# Side-chain changes in a nanobody modelled against a Bacillaceae endonuclease/exonuclease/phosphatase family protein

The site on this target posed a problem of mixed chemistry. A helix, neighbouring strands and a loop presented hydrophobic side chains interspersed with charged groups, amides and exposed backbone. A binder had to cover the greasy parts while supplying partners for the polar groups that it shielded from water.

The target was a Bacillaceae protein of the endonuclease/exonuclease/phosphatase family, possibly a single domain of it, and the binder was a 125-residue nanobody (VHH). All structures and binding outcomes were computed, and none was measured.

Target sequence: MLKILTWNINKGGSLQRINSIGQQINKHSADIVLLSEYWCGDKGVELQKQLSEYGYDYIVTSNGQPKQNHLLFASRYPFDVIPSSYQREKNKERWLEIKLIQQDLHILGIHIPTSQDNKTFG

Starting nanobody: QVQLVESGGGSVQAGGSLRLSCAASGQTSSLLSMGWFRQAPGKEREGVAALNTYDGKTYYADSVKGRFTVSLDNAKNTVYLQMNSLKPEDTALYYCAAGRTLLGKRIPKASFNYWGQGTQVTVSA

Folding the sequences together gives this model.
Amino acid sequence: MLKILTWNINKGGSLQRINSIGQQINKHSADIVLLSEYWCGDKGVELQKQLSEYGYDYIVTSNGQPKQNHLLFASRYPFDVIPSSYQREKNKERWLEIKLIQQDLHILGIHIPTSQDNKTFG
Amino acid sequence: QVQLVESGGGSVQAGGSLRLSCAASGQTSSLLSMGWFRQAPGKEREGVAALNTYDGKTYYADSVKGRFTVSLDNAKNTVYLQMNSLKPEDTALYYCAAGRTLLGKRIPKASFNYWGQGTQVTVSA
């Protein structure tokens, strides 16, 4: 059975918190990890290194500007990214769909905007 | 945003060499991977050679190992592909690519967020 972990990491925080996040992900031993509010800075790089060290060899982030809240998938299994028309609009960083190749399973990650964000969503 | 500009493509006889260059500009500090893909007519775009920008670890398709070398000049934000012992089957449109994810074991297209326009490499028998 496929185990999926999802976690809103709120930009990651300190390096100590990044290490704690990595350790908790490793402890849960999920097959697929979906992070929301991932940021692409130095601490995001460190988290990716830890994920790779823990056996998540297949990582992708949502598209968009580096300094935004992104979605990140980390997987023990190979996947394809499924493109969508949503990637042409604002908030493309809030939508990320993968297809697990061997399992033939689609997983859609969404970071739904708040009411404030919802006024600009679309 | 990141812009990628390739150069160095052209025509060469089998057994020859070419060196491709790709200059990256814009918000390059978030890039974790850079490399090269190629697409021959009627075929899927395939990963050729790439590296992790953080530690310089390199990855190659089996078909090019020992013949191609990928390298990065951090000062110029430029990735190179040295192609030696070229064969007619290396003929393709070569794309520079850059991504915000570390490479693990493969050069998957999905790991790359930014793409150049491509440069043609043609190898005559």
């Amino acid at each position: 059975m496929l185990k999926i972990l999802t976690w809103n990491i709120n930009k990651g925080g300190s390096l100590q918190r990044i290490n704690s996040i990595g350790q908790q992900i490793n402890k849960h031993s999920a097959d697929i990890v979906l992070l929301s509010e991932y940021w692409c800075g130095d601490k995001g790089v460190e988290l990716q290194k830890q994920l790779s060290e823990y056996g998540y060899d297949y990582i992708v982030t949502s598209n968009g500007q580096p300094k935004q809240n992104h979605l990140l998938f980390a997987s023990r299994y190979p996947f394809d990214v499924i493109p969508s028309s949503y990637q042409r609009e604002k908030n493309k960083e809030r939508w990320l769909e993968i297809k697990l190749i061997q399992q033939d399973l689609h997983i859609l990650g969404i970071h739904i905007p708040t009411s404030q964000d919802n006024k600009t969503f679309g | 945003q990141v812009q990628l500009v390739e150069s160095g493509g052209g025509s060469v006889q089998a057994g020859g060499s070419l060196r491709l260059s790709c200059a990256a500009s814009g918000q390059t500090s978030s890039l974790l991977s850079m490399g090269w893909f190629r697409q021959a007519p009627g075929k899927e775009r395939e990963g050729v050679a790439a590296l992790n920008t953080y530690d310089g670890k390199t990855y190659y398709a089996d078909s090019v190992k020992g013949r191609f070398t990928v390298s990065l000049d951090n000062a110029k934000n430029t990735v190179y592909l040295q192609m030696n012992s070229l064969k007619p089957e290396d003929t393709a449109l070569y794309y520079c690519a850059a991504g915000r994810t570390l490479l693990g074991k493969r050069i998957p297209k999905a790991s790359f967020n930014y793409w150049g326009q491509g440069t043609q490499v043609t190898v005559s028998a």

Residues were numbered sequentially along each chain, without an antibody numbering scheme. In the starting model, binder Leu32 (CDR1) and Tyr54 (CDR2) rested on the target helix at Val45. CDR3 supplied most of the interface, reaching helix residues Gln48 and Lys49, the strand that began at Asp57, the loop around Asn63, and strand residue Val81. Each variant was built on the running best, initially this design, and compared with it.

## CDR3 and CDR1 around the target's strand, loop and helix

Predicted binding to the target after Arg106Trp was essentially unchanged. In CDR3, the arginine had lain against target Tyr58, and the tryptophan covered both Tyr58 and Phe79. Small contacts appeared elsewhere, while binder Arg100 lost its hydrogen bond to the backbone of target Ser62. The aromatic patch evidently accepted a large ring without rewarding it, and the change was not kept.

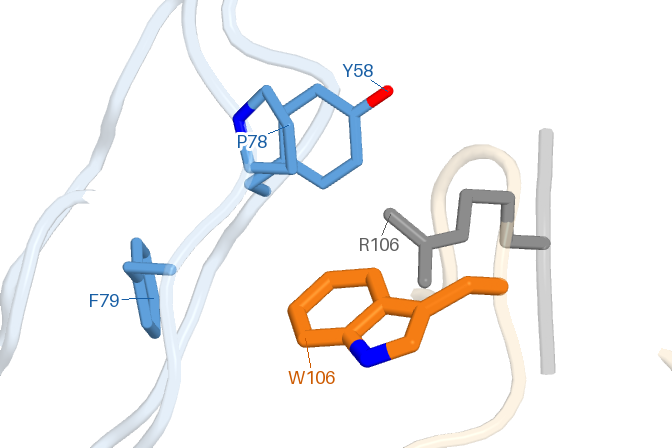
Arg106Trp near target Tyr58, Pro78 and Phe79, with the old side chain in gray, the new one in orange and target residues in blue. Each close-up shows one of several predicted models, with close polar atoms joined by dashes; the text counts only contacts that most of the models share.

For Asn113Asp, the computed effect on binding was a decrease. Asn113, late in CDR3, had hydrogen-bonded to target Asn63, and the variant could not be placed reliably on the target. Aspartate has nearly the same shape as asparagine but carries a charge and cannot donate a side-chain hydrogen bond. Either difference might have been unfavorable beside this neutral loop, and Asn113 was retained.

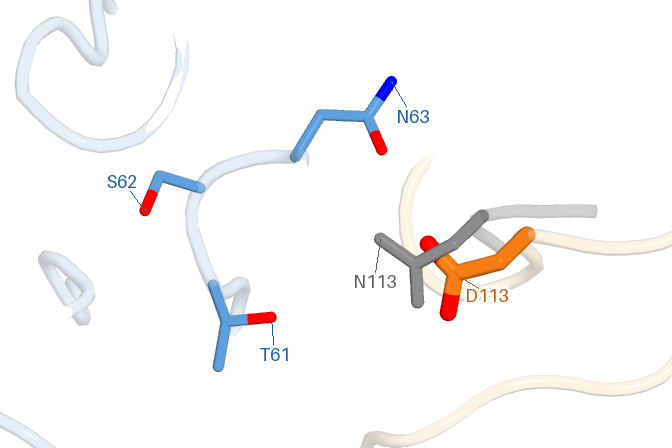
Asn113Asp beside target Thr61, Ser62 and Asn63.

According to the structural model, Arg100Ser/Ala110Ile/Asn113His greatly decreased binding. Binder Arg100 had lain against target Cys40 and hydrogen-bonded to the backbone of Ser62 and Gly64, while its own backbone bonded to Gln48. Binder Ala110 had touched target Val81, and Asn113 had engaged Asn63. No dependable complex emerged. Serine was probably too short to replace arginine at the loop, but the contributions of these CDR3 changes could not be separated, and all were discarded.

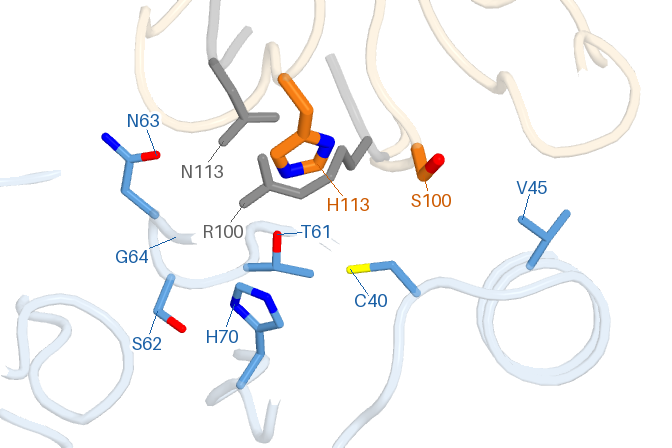
Arg100Ser and Asn113His near target Cys40, Thr61, Ser62, Asn63 and Gly64.

Modelled binding after Gln27Thr/Leu32Ile/Leu102Pro was sharply reduced. In CDR1, Gln27 had only grazed target Gln65 and Pro66, and Leu32 had covered Val45. In CDR3, Leu102 had rested on target Gln48 and Lys49, with its backbone hydrogen-bonded to Gln48. The variant's position on the target was uncertain. Proline lacks a backbone NH and restricts loop conformation, which made it a plausible but unproven cause. The starting design remained the running best.

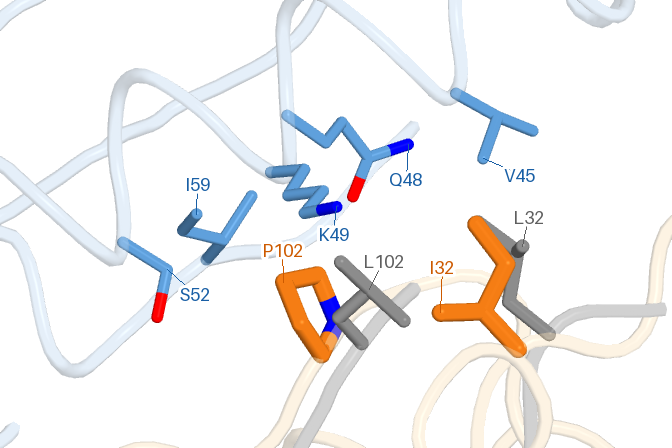
Leu102Pro and Leu32Ile near target Val45, Gln48, Lys49, Ser52 and Ile59.

## CDR2 at the helix

For Tyr54Ile, the model predicted no appreciable difference in binding. The tyrosine had spanned target Val45 and Lys49, whereas isoleucine reached only Lys49. Binder Arg100 again lost its bond to the backbone of target Ser62. A smaller hydrophobic side chain against the lysine appeared sufficient, suggesting that the aromatic ring was dispensable. With no advantage predicted, Tyr54 stayed.

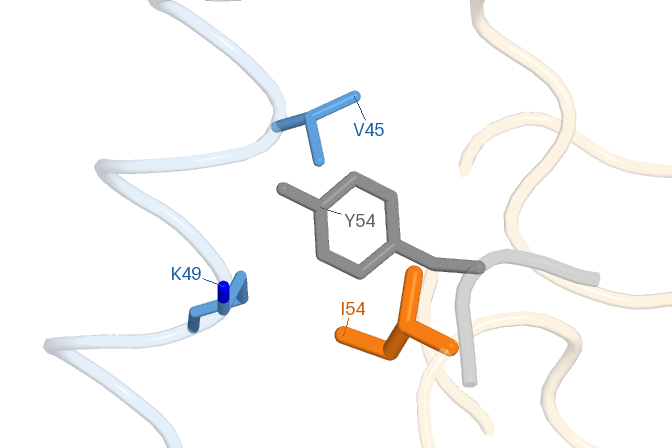
Tyr54Ile beside target Val45 and Lys49.

## CDR3 along the strands

In the model, Ser111Val left binding about where it had been. Binder Ser111 had hydrogen-bonded to the backbone of target Ile59, whereas valine merely brushed Ile59 and Val60. Binder Lys105 also lost its packing against target Asp57, and the bond from Arg100 to Ser62 disappeared. The serine's hydrogen bond therefore seemed to contribute little on balance. The change was not adopted.

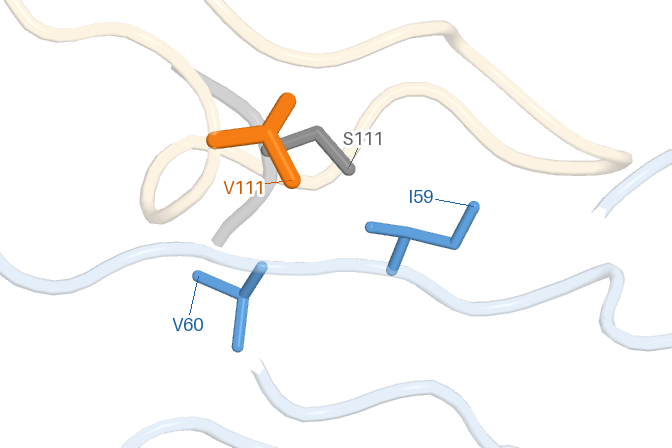
Ser111Val beside target Ile59 and Val60.

Predicted binding after Lys105Arg/Ala110Ser/Asn113Gln was improved, and this variant became the running best. Arg105 preserved the lysine's salt bridge to target Asp57. Position 110 exchanged its contact with target Val81 for packing on Phe79 and a hydrogen bond to that residue's backbone. The longer amide at 113 moved from target Asn63 to the side chain and backbone of Thr61, and also lay against Tyr86.

Elsewhere, binder Arg106 formed a salt bridge with target Asp57, binder Gln27 bonded to Gln65, and binder Tyr114 bonded to Asn63, although Arg100 lost its bond to Ser62. The broader polar network was a reasonable explanation for the gain, which could not be assigned to any one change.

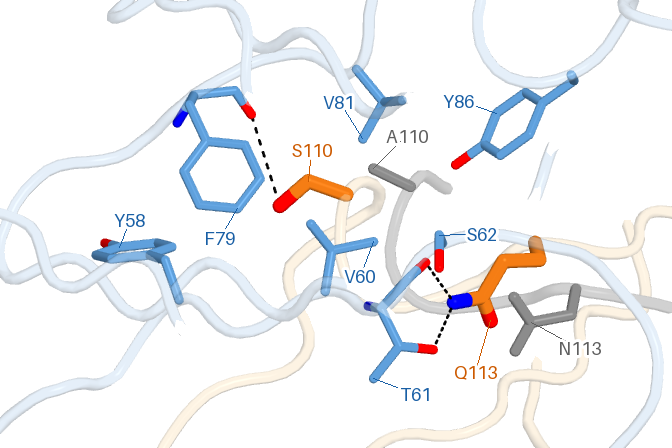
Ala110Ser and Asn113Gln near target Val60, Thr61, Phe79, Val81 and Tyr86.

For Ser111Asp, the computed effect on binding was a large decrease. The serine's hydrogen bond to the backbone of target Ile59 was removed, and the model found no trustworthy arrangement of the complex. Since valine had earlier been tolerated without that bond, its loss was an unlikely explanation by itself. More probably, a carboxylate was costly to bury beside hydrophobic side chains and backbone carbonyls. Ser111 was retained.

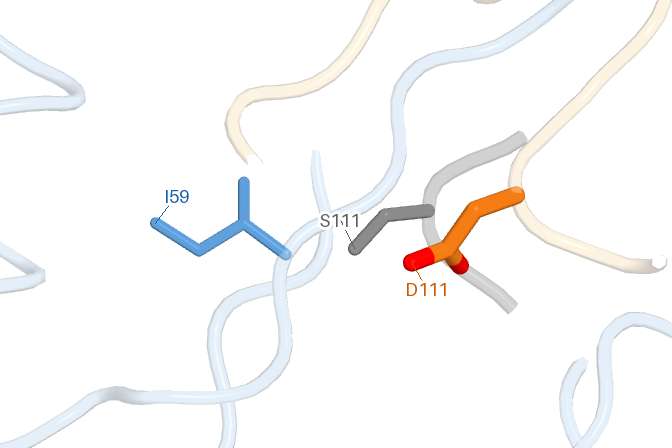
Ser111Asp beside target Ile59.

According to the structural model, Arg106Ser strongly decreased binding. In the running best, Arg106 had lain against target Asp57 and Tyr58, forming a salt bridge with the former and a hydrogen bond with the latter. Serine made no persistent contact, and new packing of binder Thr101 on target Gln48 did not compensate. Together with the earlier tolerance of tryptophan, this suggested that position 106 needed enough length to reach Tyr58 more than it needed a charge. The variant was dropped.

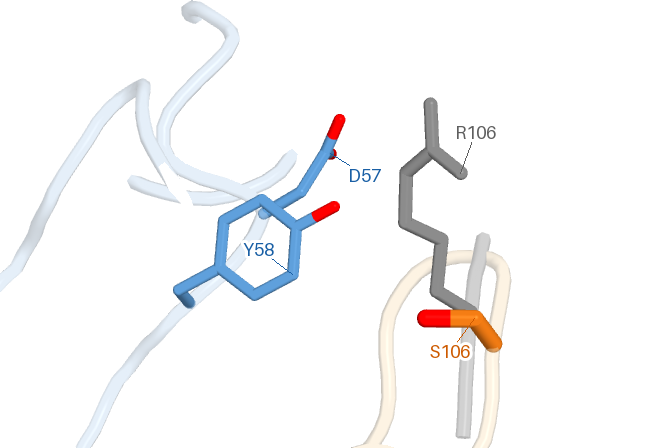
Arg106Ser near target Asp57 and Tyr58.

Modelled binding after Ser30Asp/Thr101Ser/Arg106Lys was improved, and all three changes passed into the running best. Position 30 in CDR1 touched target Pro66 both before and after. Binder Thr101 had rested on target Ile59 and Val60; serine gave up Val60 but added a hydrogen bond to the Ile59 backbone. Lys106 lost the salt bridge to target Asp57 while still lying against Tyr58 and hydrogen-bonding to it. Removing the threonine methyl might have let the hydroxyl approach the strand more easily, although no variant tested that change alone.

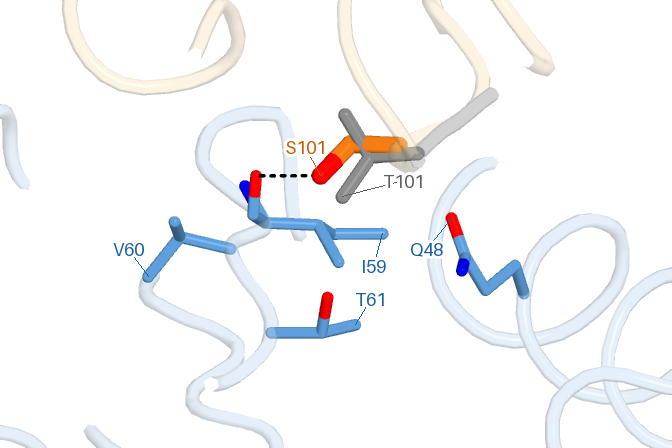
Thr101Ser near target Gln48, Ile59, Val60 and Thr61.

For Ser101His/Leu103Asp/Lys109Arg, the predicted result was a steep fall in binding. Binder Ser101 had fitted against target Ile59 and bonded to its backbone, while Leu103 and Lys109 had made only glancing contact with target Ser52 and Asp80, respectively. The variant had no well-defined placement. Histidine might have crowded a space suited to serine or threonine, or the new charge at 103 might have disturbed CDR3. None of the changes was kept.

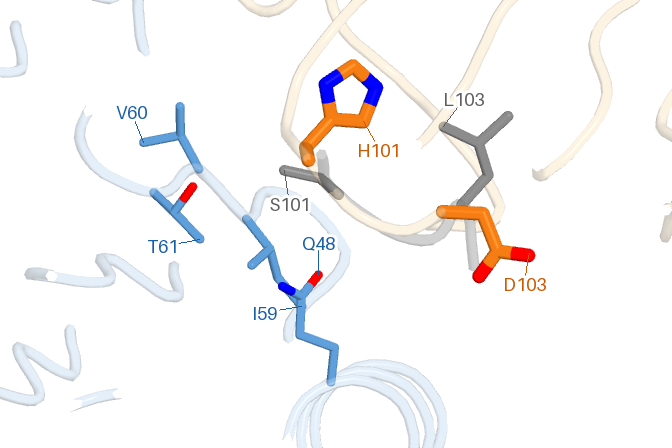
Ser101His and Leu103Asp near target Gln48, Ile59, Val60 and Thr61.

## The target loop and the Phe79 patch

In the model, Tyr54Gly/Arg100Ile/Ser110Asn decreased binding severely. Binder Tyr54 had covered target Val45, and Ser110 had engaged Phe79 and its backbone. Arg100 had hydrogen-bonded to target Asn63 and the Gly64 backbone, besides its own backbone bond to Gln48. The complex could not be modelled with confidence. Glycine offered no side chain to the helix and isoleucine no polar group to the loop, so several causes were plausible. The running best was unchanged.

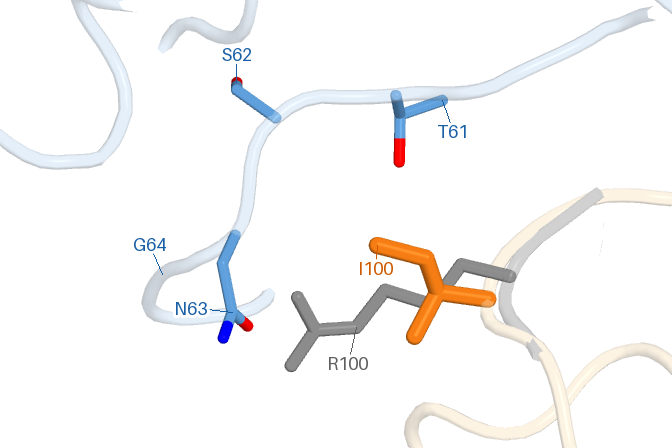
Arg100Ile near target Thr61, Ser62, Asn63 and Gly64, with the variant laid onto the earlier design's pose.

Predicted binding after Arg100Gln/Arg105Lys/Ser110Ala was greatly reduced. Gln100 preserved the backbone bond to target Gln48, but its side chain bonded to Thr61 in place of Asn63 and Gly64. Lys105 touched target Asp57 without the arginine's salt bridge. Ala110 lay against target Phe79 and Asp80 but lacked the serine's hydrogen bond, and binder Lys106 lost its packing on Tyr58. The variant was discarded. Every replacement of Arg100 had accompanied a large predicted loss, which suggested that its long, donor-rich side chain mattered, though other changes were always present.

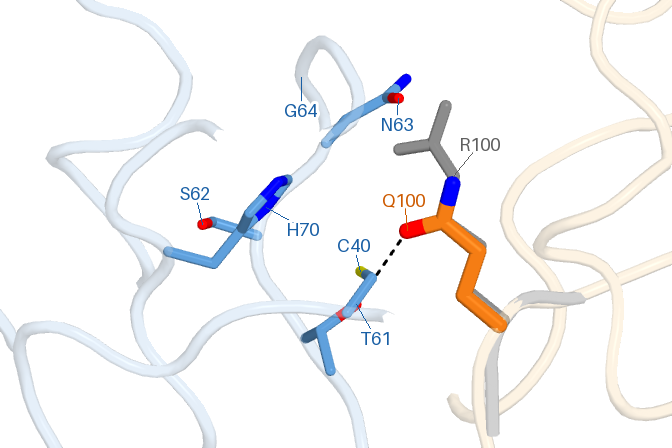
Arg100Gln near target Cys40, Thr61, Ser62, Asn63 and Gly64.

## The helix face and CDR1

For Leu102Asn, the computed effect on binding was an increase, and the variant became the running best. The leucine had rested on target Val45, Gln48 and Lys49. Asparagine gave up Val45, kept the other packing and the backbone bond to Gln48, and added a hydrogen bond to Ser52. Binder Tyr54 regained contact with target Lys49, while Lys106 lost packing on Tyr58. Here the gain belonged to a single change, probably because an amide of about leucine's size better matched this polar stretch of helix.

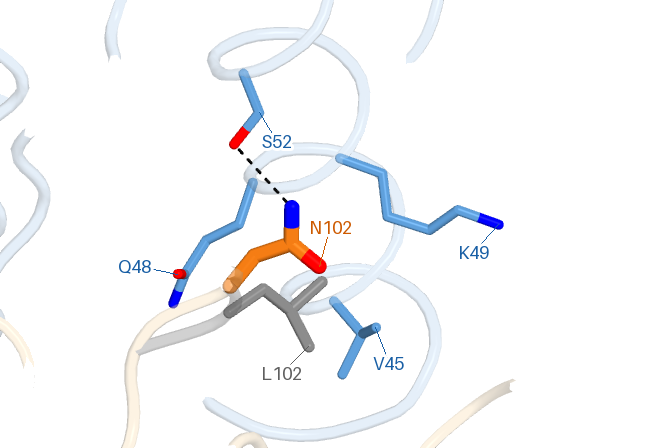
Leu102Asn beside target Val45, Gln48, Lys49 and Ser52.

According to the structural model, Leu31Ile left binding practically unaffected. Neither side chain at this CDR1 position made lasting contact with the target, consistent with a conservative exchange outside the interface. Leu31 was retained.

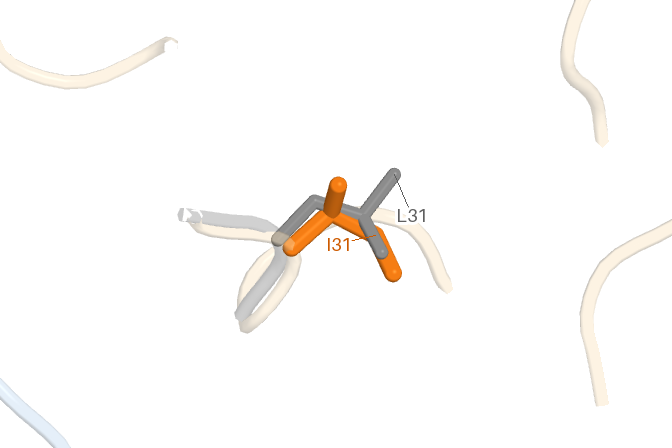
Leu31Ile, with no target residue close enough to be drawn.

## The Pro66 and Phe79 edges

Modelled binding after Asp30Ser/Arg105Lys/Ser110Ala was reduced. These changes restored the starting residues. Position 30 still touched target Pro66, and Ala110 lay against Asp80 as well as Phe79, but Lys105 kept only packing contact with Asp57. Binder Lys106 regained packing on target Tyr58, and Gln113 regained a bond to Thr61. The missing salt bridge was the clearest loss. Lysine had formed it in the starting design, so arginine might simply have held it more reliably, but this effect was not isolated. The reversions were not kept.

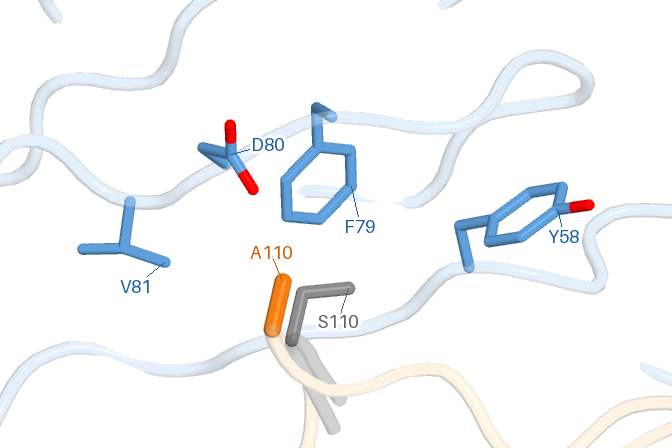
Ser110Ala near target Tyr58, Phe79, Asp80 and Val81.

For Asp30Tyr/Tyr54Ala/Ser110Trp, the predicted result was a large decrease in binding. Tyr30 extended its contact from target Pro66 to Cys40, Gly41 and Lys67, and Trp110 spread from Phe79 to Val60, Asp80 and Val81. Ala54, however, lost hold of target Val45 and Lys49. Binder Leu32 gained contact with Gln48, but Ser101 lost packing on Ile59, Asn102 lost packing on Lys49, and Lys106 lost its bond to Tyr58. The bulky rings might have displaced CDR3, or the small residue at 54 might have left the helix unsupported. The variant was discarded.

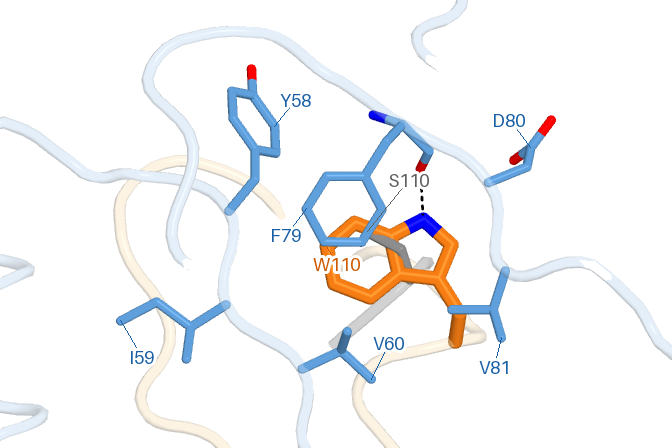
Ser110Trp near target Val60, Phe79, Asp80 and Val81.

## The resulting interface

The best design overall was the Leu102Asn variant, which carried Ser30Asp/Thr101Ser/Leu102Asn/Lys105Arg/Arg106Lys/Ala110Ser/Asn113Gln relative to the start. Its predicted binding was far better than that of the starting design, and its interface was modelled with confidence.

Final nanobody: QVQLVESGGGSVQAGGSLRLSCAASGQTSDLLSMGWFRQAPGKEREGVAALNTYDGKTYYADSVKGRFTVSLDNAKNTVYLQMNSLKPEDTALYYCAAGRSNLGRKIPKSSFQYWGQGTQVTVSA

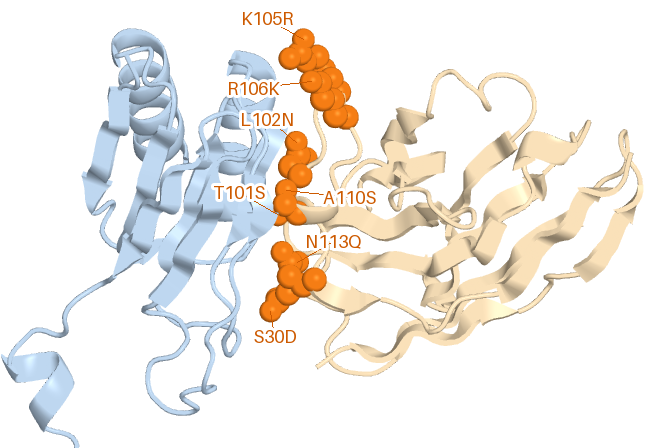
The whole final complex, with the target in pale blue, the binder in pale orange and the side chains that differ from the start as orange spheres.

The predictions favored an interface carried by CDR3, with polar side chains matched in length to their partners. Arg100 reached the target loop at Ser62, the small Ser101 bonded to the Ile59 backbone, and Asn102 engaged Ser52, while the backbone at 100 and 102 bonded to Gln48. Arg105 paired with target Asp57, a long side chain at 106 reached Tyr58 alongside Pro108, and the small Ser110 rested on Phe79. Hydrophobic side chains at binder positions 32 and 54 covered the helix at Val45 and Lys49. Asp30 touched target Pro66, and Gln113 had no persistent contact in the final model; neither was shown to help on its own.

The clearest things to avoid, according to the predictions, were aspartate at binder positions 111 and 113 and shortening 106 to serine. Replacing Arg100, placing histidine at 101 or proline at 102, stripping the side chain from 54, and enlarging 110 were also disfavored, though only in combination with other changes. Extra aromatic contact brought no predicted gain wherever it was tried.